The binder covers a patch of helices and loops on the bacterial conjugal transfer protein TraF, where nonpolar side chains lie among lysines and arginines. It is a 79-residue minibinder that combines helices with a small sheet.

Target sequence: MKLKIITLAGLCLISNSLLPQARQVDRNVTLLQQRIDRVHGVIEFDELLKQFPGMKPSTLLHEVIRTKPTVIEFYQPSCSACDQMHSVFKELHAHAQQINLKVRIIKVNAAKYPGIAKLFIVTRTPMLAVYNKGRRIPGSVYHGTMELSELVRYIRVSLQ

Starting binder sequence: EEEEREELREELAERVAKILRTKDGNAVAYEKKNPDGDWYVRIEIGGKVIYIEFFDEELLKLSDEELLEAILAVIEEEQ

Backbone model:
Amino acid sequence: MKLKIITLAGLCLISNSLLPQARQVDRNVTLLQQRIDRVHGVIEFDELLKQFPGMKPSTLLHEVIRTKPTVIEFYQPSCSACDQMHSVFKELHAHAQQINLKVRIIKVNAAKYPGIAKLFIVTRTPMLAVYNKGRRIPGSVYHGTMELSELVRYIRVSLQ
Amino acid sequence: EEEEREELREELAERVAKILRTKDGNAVAYEKKNPDGDWYVRIEIGGKVIYIEFFDEELLKLSDEELLEAILAVIEEEQ
């Protein structure tokens, strides 16, 4: 075994372990961050992905939580509590200017993205959590439904 | 603190490498640093590259089976 490999295996010759160079942060990261920073309001994750073609889902979601405070709601189809939260988010969106929240809200279908949901520690749906600077804010995990006024308070308290 | 978080990142990278080698003997995983100071695990398996950013130390509470399943699911999701 030579890894190098080491190569080989690594691969061979070179190292192949030869592994490719460690990923370098692309010079375009700042431009990408600026585009992501313009995302606001309530948006479905699949619709967000369409705005960034070629970007992998896990990468986009991590960039979203790095660039500014973000609420993520993980939901599933055939989930009545999730359907209730869908209505609450529609109401929040309709009153967004009046409510004046300085946060983006991303809705993620955990049945479509089960690997991502697991890496975000989703244990059941609906689940809300608040993220800032790439980390989940301690104490922000919430399971179940909220009414609009509760959701607004939850967001404001989590971001204090 | 940052020192404990660094140890957790190294522990996660070692667990991931060990787990993935049960599926592909050439799989590798190792930590790298983001420009904003956070670390991530870069995974190479089966010609694919995947990144796991350390946004929550609770990732270490997943069982090996759960972590493997999540990683393989992300690979599938991103094909």
């Amino acid at each position: 075994m030579k890894l190098k490999i080491i190569t080989l295996a690594g691969l061979c010759l070179i190292s192949n372990s030869l592994l490719p160079q460690a990923r370098q942060v692309d010079r375009n990261v700042t431009l990408l961050q600026q585009r992501i920073d313009r995302v606001h309001g309530v948006i479905e994750f699949d619709e967000l992905l369409k705005q960034f073609p070629g970007m992998k889902p896990s990468t986009l979601l991590h960039e979203v939580i790095r660039t500014k405070p973000t609420v993520i709601e993980f939901y599933q189809p055939s989930c009545s509590a999730c359907d209730q939260m869908h209505s609450v988010f529609k109401e929040l969106h309709a009153h967004a200017q009046q409510i004046n929240l300085k946060v983006r809200i991303i809705k993620v279908n955990a049945a479509k993205y089960p690997g991502i949901a697991k890496l975000f520690i989703v244990t059941r749906t609906p689940m809300l959590a608040v993220y800032n600077k790439g980390r989940r804010i301690p104490g922000s995990v919430y399971h179940g439904t909220m009414e609009l006024s509760e959701l607004v308070r939850y967001i404001r308290v989590s971001l204090q | 603190e940052e020192e404990e978080r660094e140890e957790l990142r190294e522990e996660l990278a070692e667990r991931v490498a060990k787990i993935l080698r049960t599926k592909d003997g050439n799989a590798v995983a190792y930590e790298k640093k983001n420009p904003d100071g956070d670390w991530y695990v870069r995974i190479e398996i089966g010609g694919k590259v995947i990144y796991i950013e350390f946004f929550d130390e609770e990732l270490l509470k997943l069982s090996d089976e759960e972590l493997l399943e999540a990683i393989l699911a992300v690979i599938e999701e991103e094909q």

Every structure here, like every effect on binding, is predicted by computation rather than measured. Each mutant is compared with the working design, the best binder up to that point, and all mutations are in the binder.

Y51E leaves predicted affinity essentially unchanged. The tyrosine, on the binder's third strand, only grazes target S58, and the glutamate finds no lasting partner. The binder shifts, bringing its E58 against target I121. With little contact to lose, the position seems tolerant in this pose, and the starting sequence remains the working design.

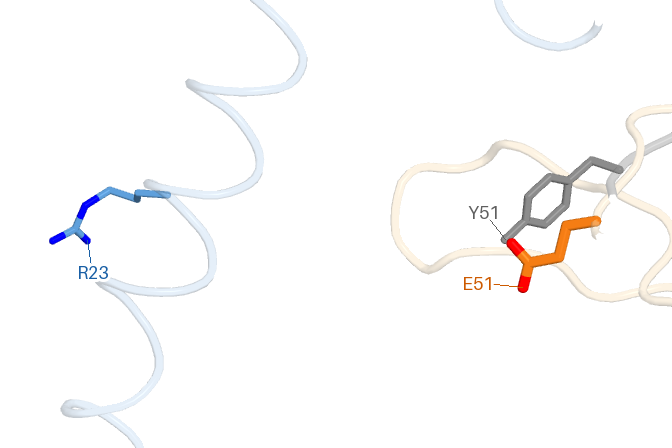
Y51E is shown near target R23, with the old side chain gray, the new one orange and target residues blue. Only one of the repeated predictions is pictured each time, with dashes for its possible hydrogen bonds; the text goes by what most predictions agree on, which may be fewer bonds.

With E77R, predicted affinity falls sharply. The glutamate, in the binder's third helix, lies against target Y113 and P114 and hydrogen bonds to the backbone of G115. Arginine cannot accept a hydrogen bond from a backbone amide, and it brings positive charge to an already basic surface. Either could matter, but the mutant has no reliable pose to examine.

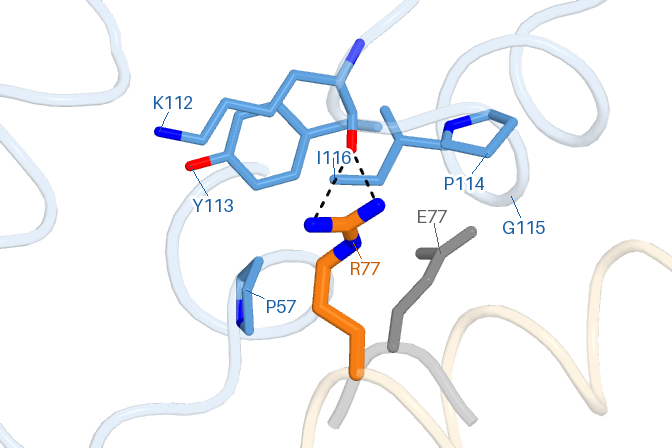
E77R is shown with target P57 and the stretch from K112 to I116.

V74Q is a poorer predicted binder. Valine, on the same helix, nestles against target G115, I116 and L119. The mutant cannot be placed with confidence, so its contacts are unknown, but a longer, polar side chain is plausibly a bad match for this nonpolar spot.

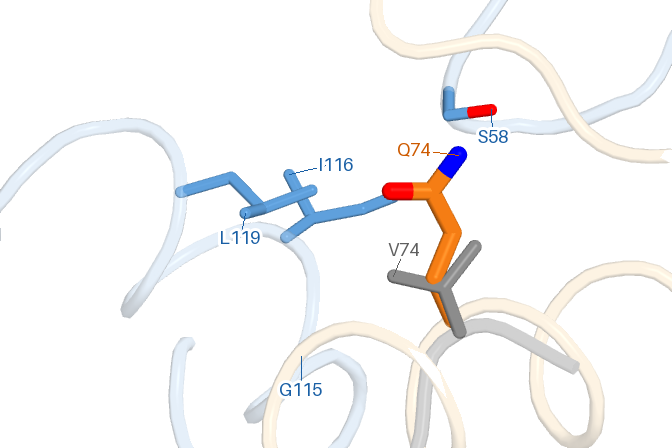
V74Q is laid onto the earlier pose beside target S58, G115, I116 and L119.

A73D increases predicted affinity. Also in the third helix, the alanine hardly reaches target G115, whereas aspartate forms a salt bridge with target K118. Pairing a previously idle position with a nearby positive charge is a likely source of the gain. The pose also adjusts, with binder E58 meeting target I121 and binder F55 leaving target H62. A73D joins the working design.

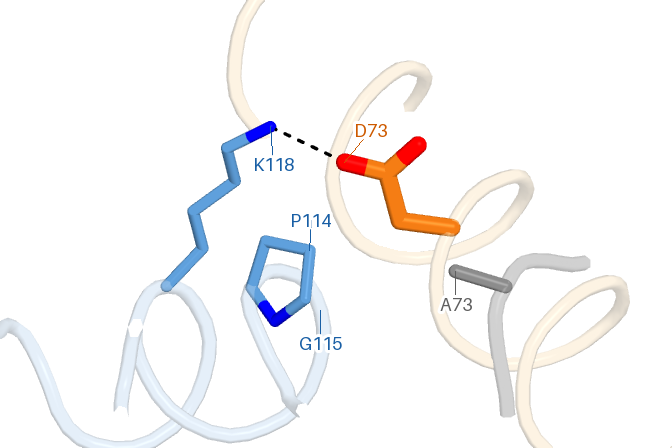
A73D is shown with target P114, G115 and K118.

D56T makes the modelled interaction much stronger. The aspartate, in the loop after the third strand, forms a salt bridge with target R136, while threonine has no steady contact at all. The benefit therefore appears to be indirect. As the binder resettles, its N34 rests on target R66, and its D38 gains a backbone hydrogen bond with target K133 and a salt bridge with R135, although binder V74 slips off target L119. Giving up the old ion pair may allow a better overall fit. D56T is carried forward with A73D.

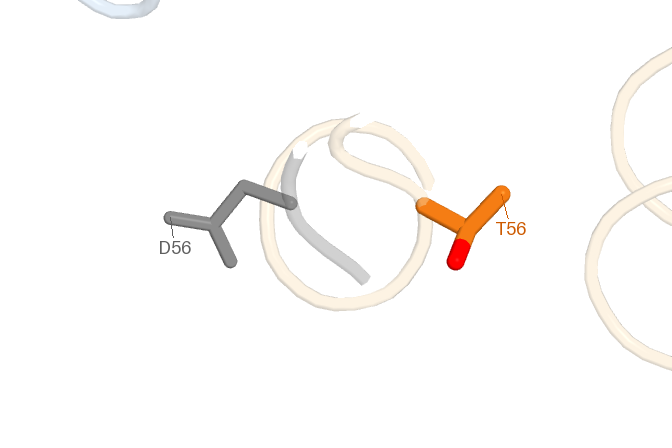
D56T is shown with the old binder laid onto the new pose and no target residue close enough to draw.

In this new background, Y51E causes a large fall in predicted affinity. The tyrosine now packs against target T59 and H62, and glutamate manages only a glancing touch on H62. Binder N34 loses target R66, and binder D38 loses target K133 and R135. A mutation that was harmless earlier is costly here, presumably because the ring has become part of the interface.

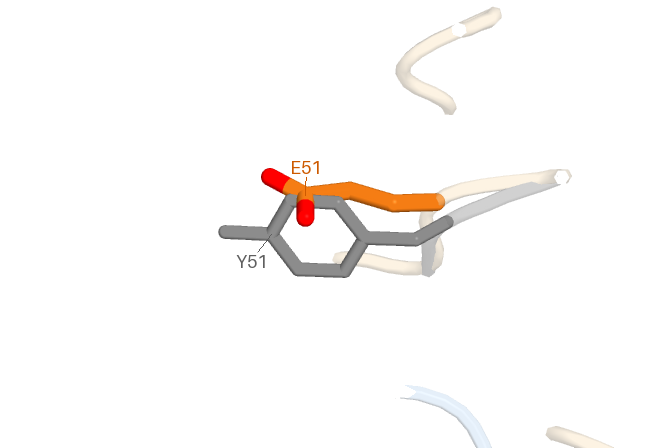
Y51E is shown with the old binder laid onto the new pose and no target residue within drawing range.

D36S is a far poorer predicted binder. This loop aspartate forms a salt bridge with target R66. Serine still hydrogen bonds to the arginine, but the binder moves, separating its N34 from target R66, its D38 from target K133 and its Y51 from target T59. A neutral hydrogen bond seems too little to hold the loop where the charge pair holds it.

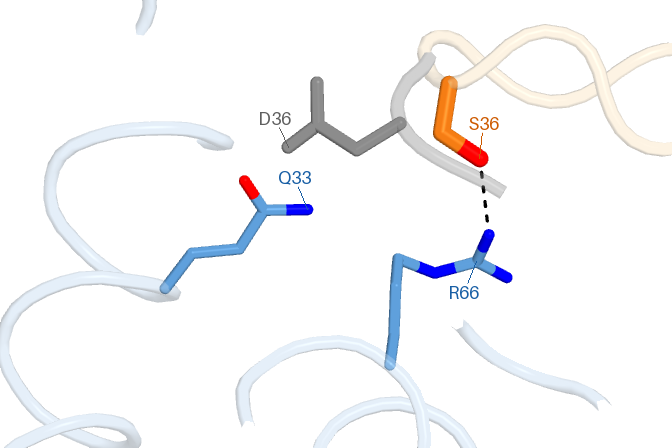
D36S is shown with target Q33 and R66.

Predicted affinity decreases with Y51Q. Glutamine merely brushes target S58 and T59, in place of the tyrosine's packing on T59 and H62. The pose shifts, and binder N34 and D38 lose the same contacts as with glutamate. Since a neutral replacement also does harm, the missing ring is a likelier cause than added charge alone.

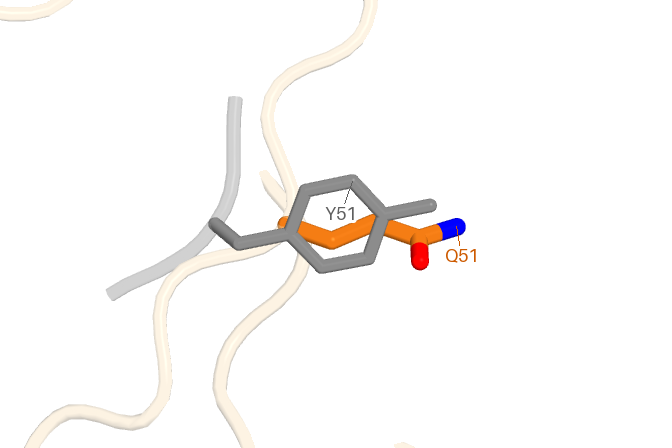
Y51Q is shown with the old binder laid onto the new pose and no target residue near enough to appear.

The modelled interaction gets much weaker with E58T. Glutamate, in the binder's second helix, forms a salt bridge with target R136, while the shorter threonine packs on target I121. In the altered pose, binder D38, Y51 and E53 part from target K133, H62 and I65, respectively, and new packing by binder F54 and V74 does not compensate. With D56 already replaced, the remaining acid facing target R136 may be hard to spare.

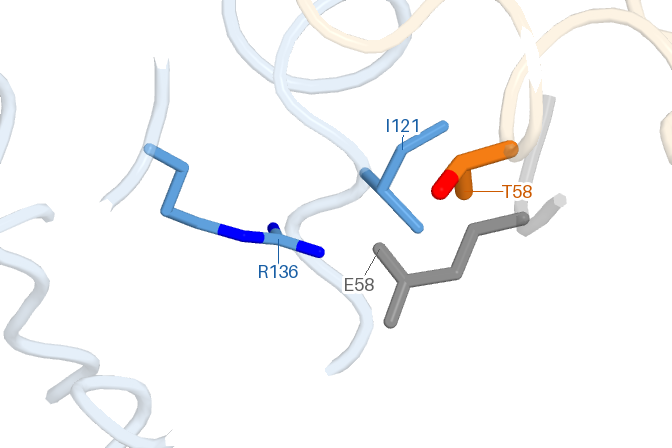
E58T is shown with target I121 and R136.

E78D is a better predicted binder. Near the end of the third helix, either acid packs on target K56 and P57 and hydrogen bonds to target S58 and its backbone, though a backbone hydrogen bond to K56 disappears. Elsewhere, binder E2 pairs with target R135, and binder L62 moves from target I121 to K118, which loses its salt bridges to binder E69 and D73. These exchanges do not clearly explain the gain. E78D enters the working design.

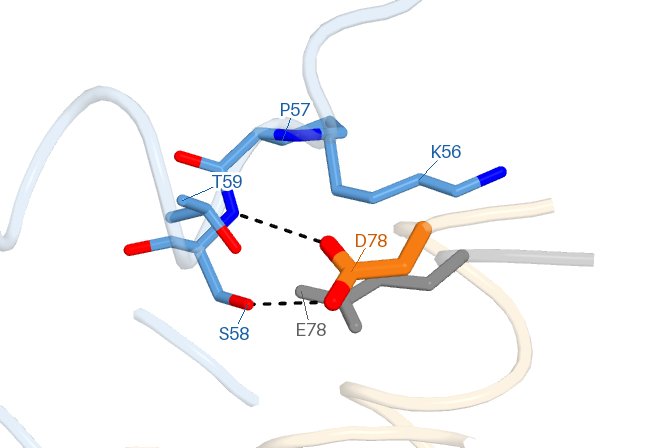
E78D is shown with target K56, P57, S58 and T59.

D38A lowers predicted affinity greatly. From the binder's second strand, aspartate makes a salt bridge with target R135 and a backbone hydrogen bond with target K133. Alanine keeps neither, although it has the same backbone atoms, which suggests that the charged side chain holds the strand in place. The shifted binder regains its salt bridges to target K118, but these do not offset the loss.

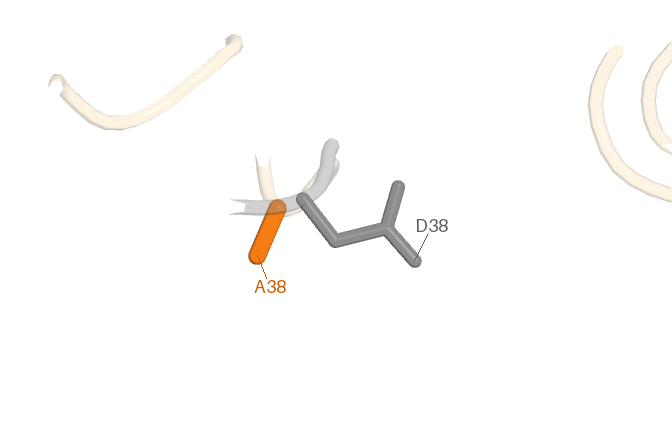
D38A is shown with the old binder laid onto the new pose and no target residue close enough to include.

With E78D now present, Y51E weakens the modelled interaction. The ring's packing on target T59 and H62 gives way to a faint contact with T59. The binder moves, and its D38 loses the backbone bond to target K133. Despite some new contacts, including a salt bridge from binder E69 to target K118, the result again points to the value of tyrosine once it is engaged.

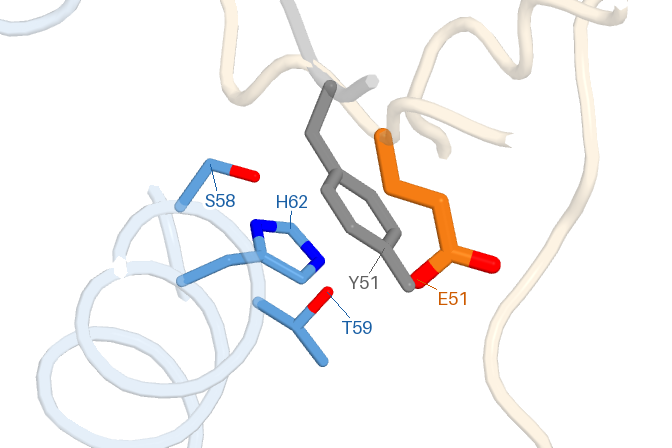
Y51E is shown with target S58, T59 and H62.

Predicted affinity drops steeply with Y40H. This second-strand tyrosine rests on target H62, whereas the smaller, more polar histidine makes no stable contact. Binder F54 reaches H62 in the shifted pose, but binder E2 and D38 both lose target R135, and D38 also loses K133. The larger ring probably helps seat the sheet against the target.

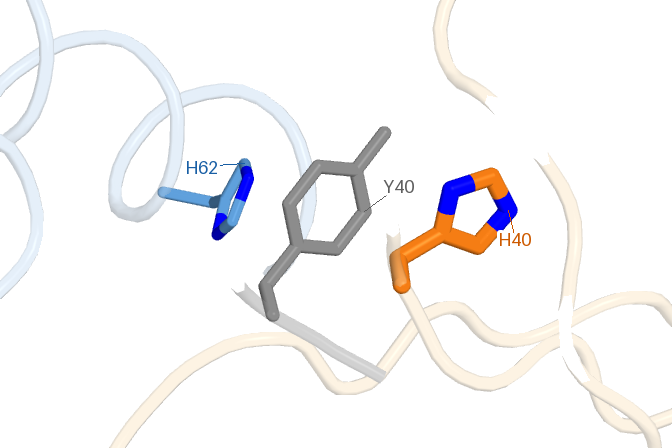
Y40H is shown with target H62.

With E57D, predicted affinity rises. Neither acid at this second-helix position contacts the target consistently. Binder D38 gains packing on target G134, while binder E53 loses packing on target H62. Aspartate often stabilizes the start of a helix and might do so here, but the contacts leave the result unexplained. E57D is added to the working design.

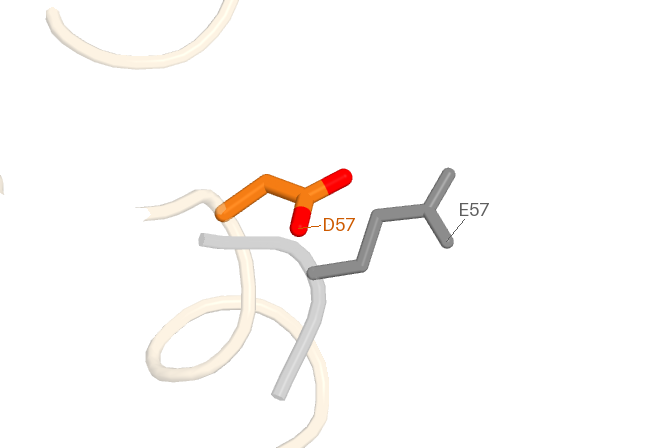
E57D is shown with no target residue close enough to draw.

V49P makes the modelled interaction far weaker. Valine, on the third strand, scarcely meets target S58. The proline's backbone hydrogen bonds to target K56, and binder E10 pairs with target K4, but the changed pose pulls binder D38 from target K133 and G134, and binder E53 from target F120. Proline lacks an amide hydrogen and restricts the backbone, so it may distort the sheet that presents these residues.

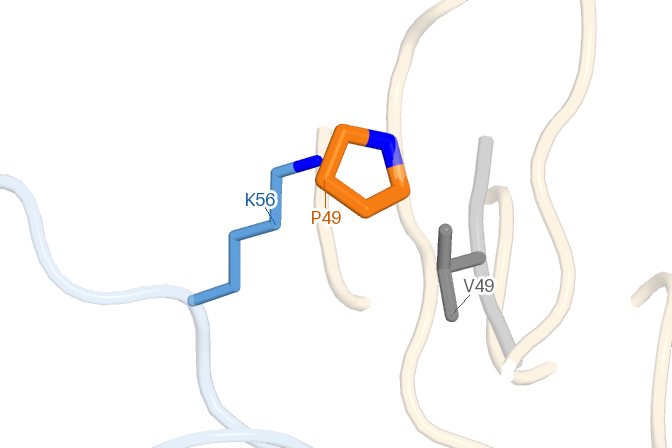
V49P is shown with target K56.

F55R brings a large decrease in predicted affinity. From its loop, phenylalanine packs among target I65, F120, Y131, R135 and R136. Arginine retains only the contact with R136, putting like charges close together. Binder D38 also loses target K133 and G134, and binder E53 loses target F120. Lost nonpolar packing and charge repulsion probably both contribute.

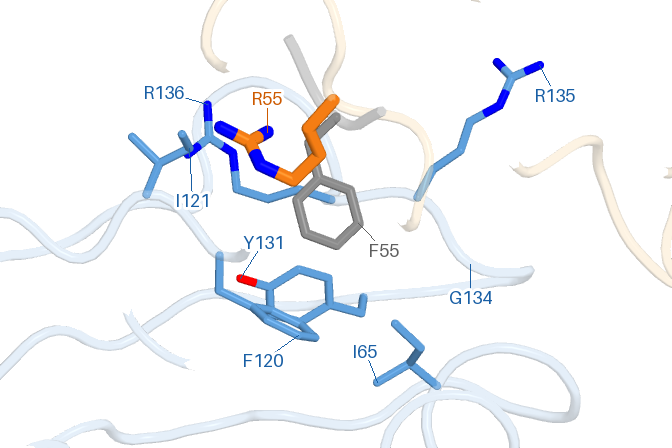
F55R is shown with target I65, F120, I121, Y131, G134, R135 and R136.

D73S leaves predicted affinity about level. The aspartate, which lost its salt bridge when E78D came in, now only skims target P114 and G115, and serine hydrogen bonds to the G115 backbone. The charge that seemed useful earlier appears dispensable in this pose. The working design keeps D73.

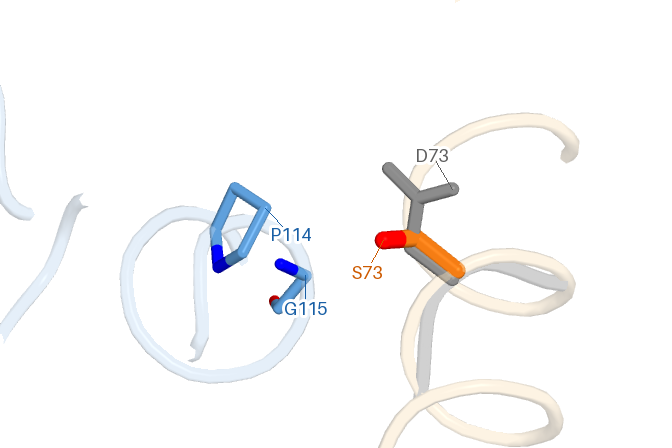
D73S is shown with target P114 and G115.

The best design is D56T+E57D+A73D+E78D, a far better predicted binder than the starting sequence, with a confidently modelled interface.

Final binder sequence: EEEEREELREELAERVAKILRTKDGNAVAYEKKNPDGDWYVRIEIGGKVIYIEFFTDELLKLSDEELLEAILDVIEEDQ

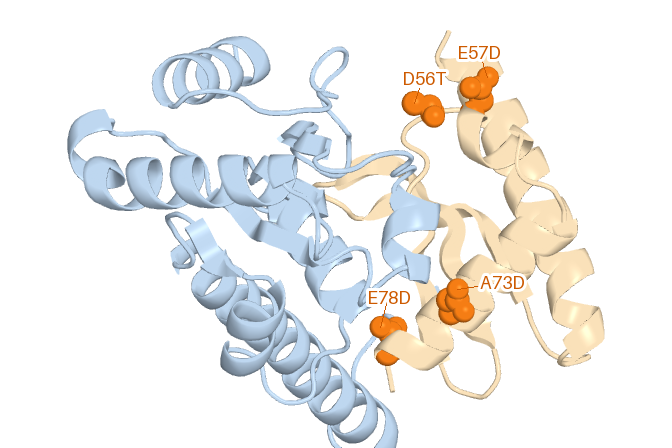
The final complex is shown with the target pale blue, the binder pale orange and side chains that differ from the start as orange spheres.

Against this target, the predictions favor aromatic and nonpolar packing bordered by acids. Binder F55 suits the cluster around target I65, F120 and Y131, and tyrosines at 40 and 51 suit the surface around target H62. A compact nonpolar residue at 74 fits against target G115 and I116, while binder L59 and A70, which were not varied, cover target L119. Around these, the preferred acids are binder D36 for target R66, D38 for target R135, E77 for the backbone at target G115 and I116, and D78 for target S58. Glutamate is also preferred to threonine at 58, although it ends up packing on target I121 without its salt bridge.

The predictions argue against arginine at binder positions 55 and 77, proline at 49, glutamine at 74, and smaller polar replacements for the engaged tyrosines. They do not reward every acid: threonine is favored over aspartate at 56, and serine does about as well as aspartate at 73 in the final background. Position 57 prefers aspartate to glutamate without any steady target contact. Overall, the favored side chains are those compatible with a pose that holds binder D38 against the target's K133 to R135 loop while the aromatic rings stay packed.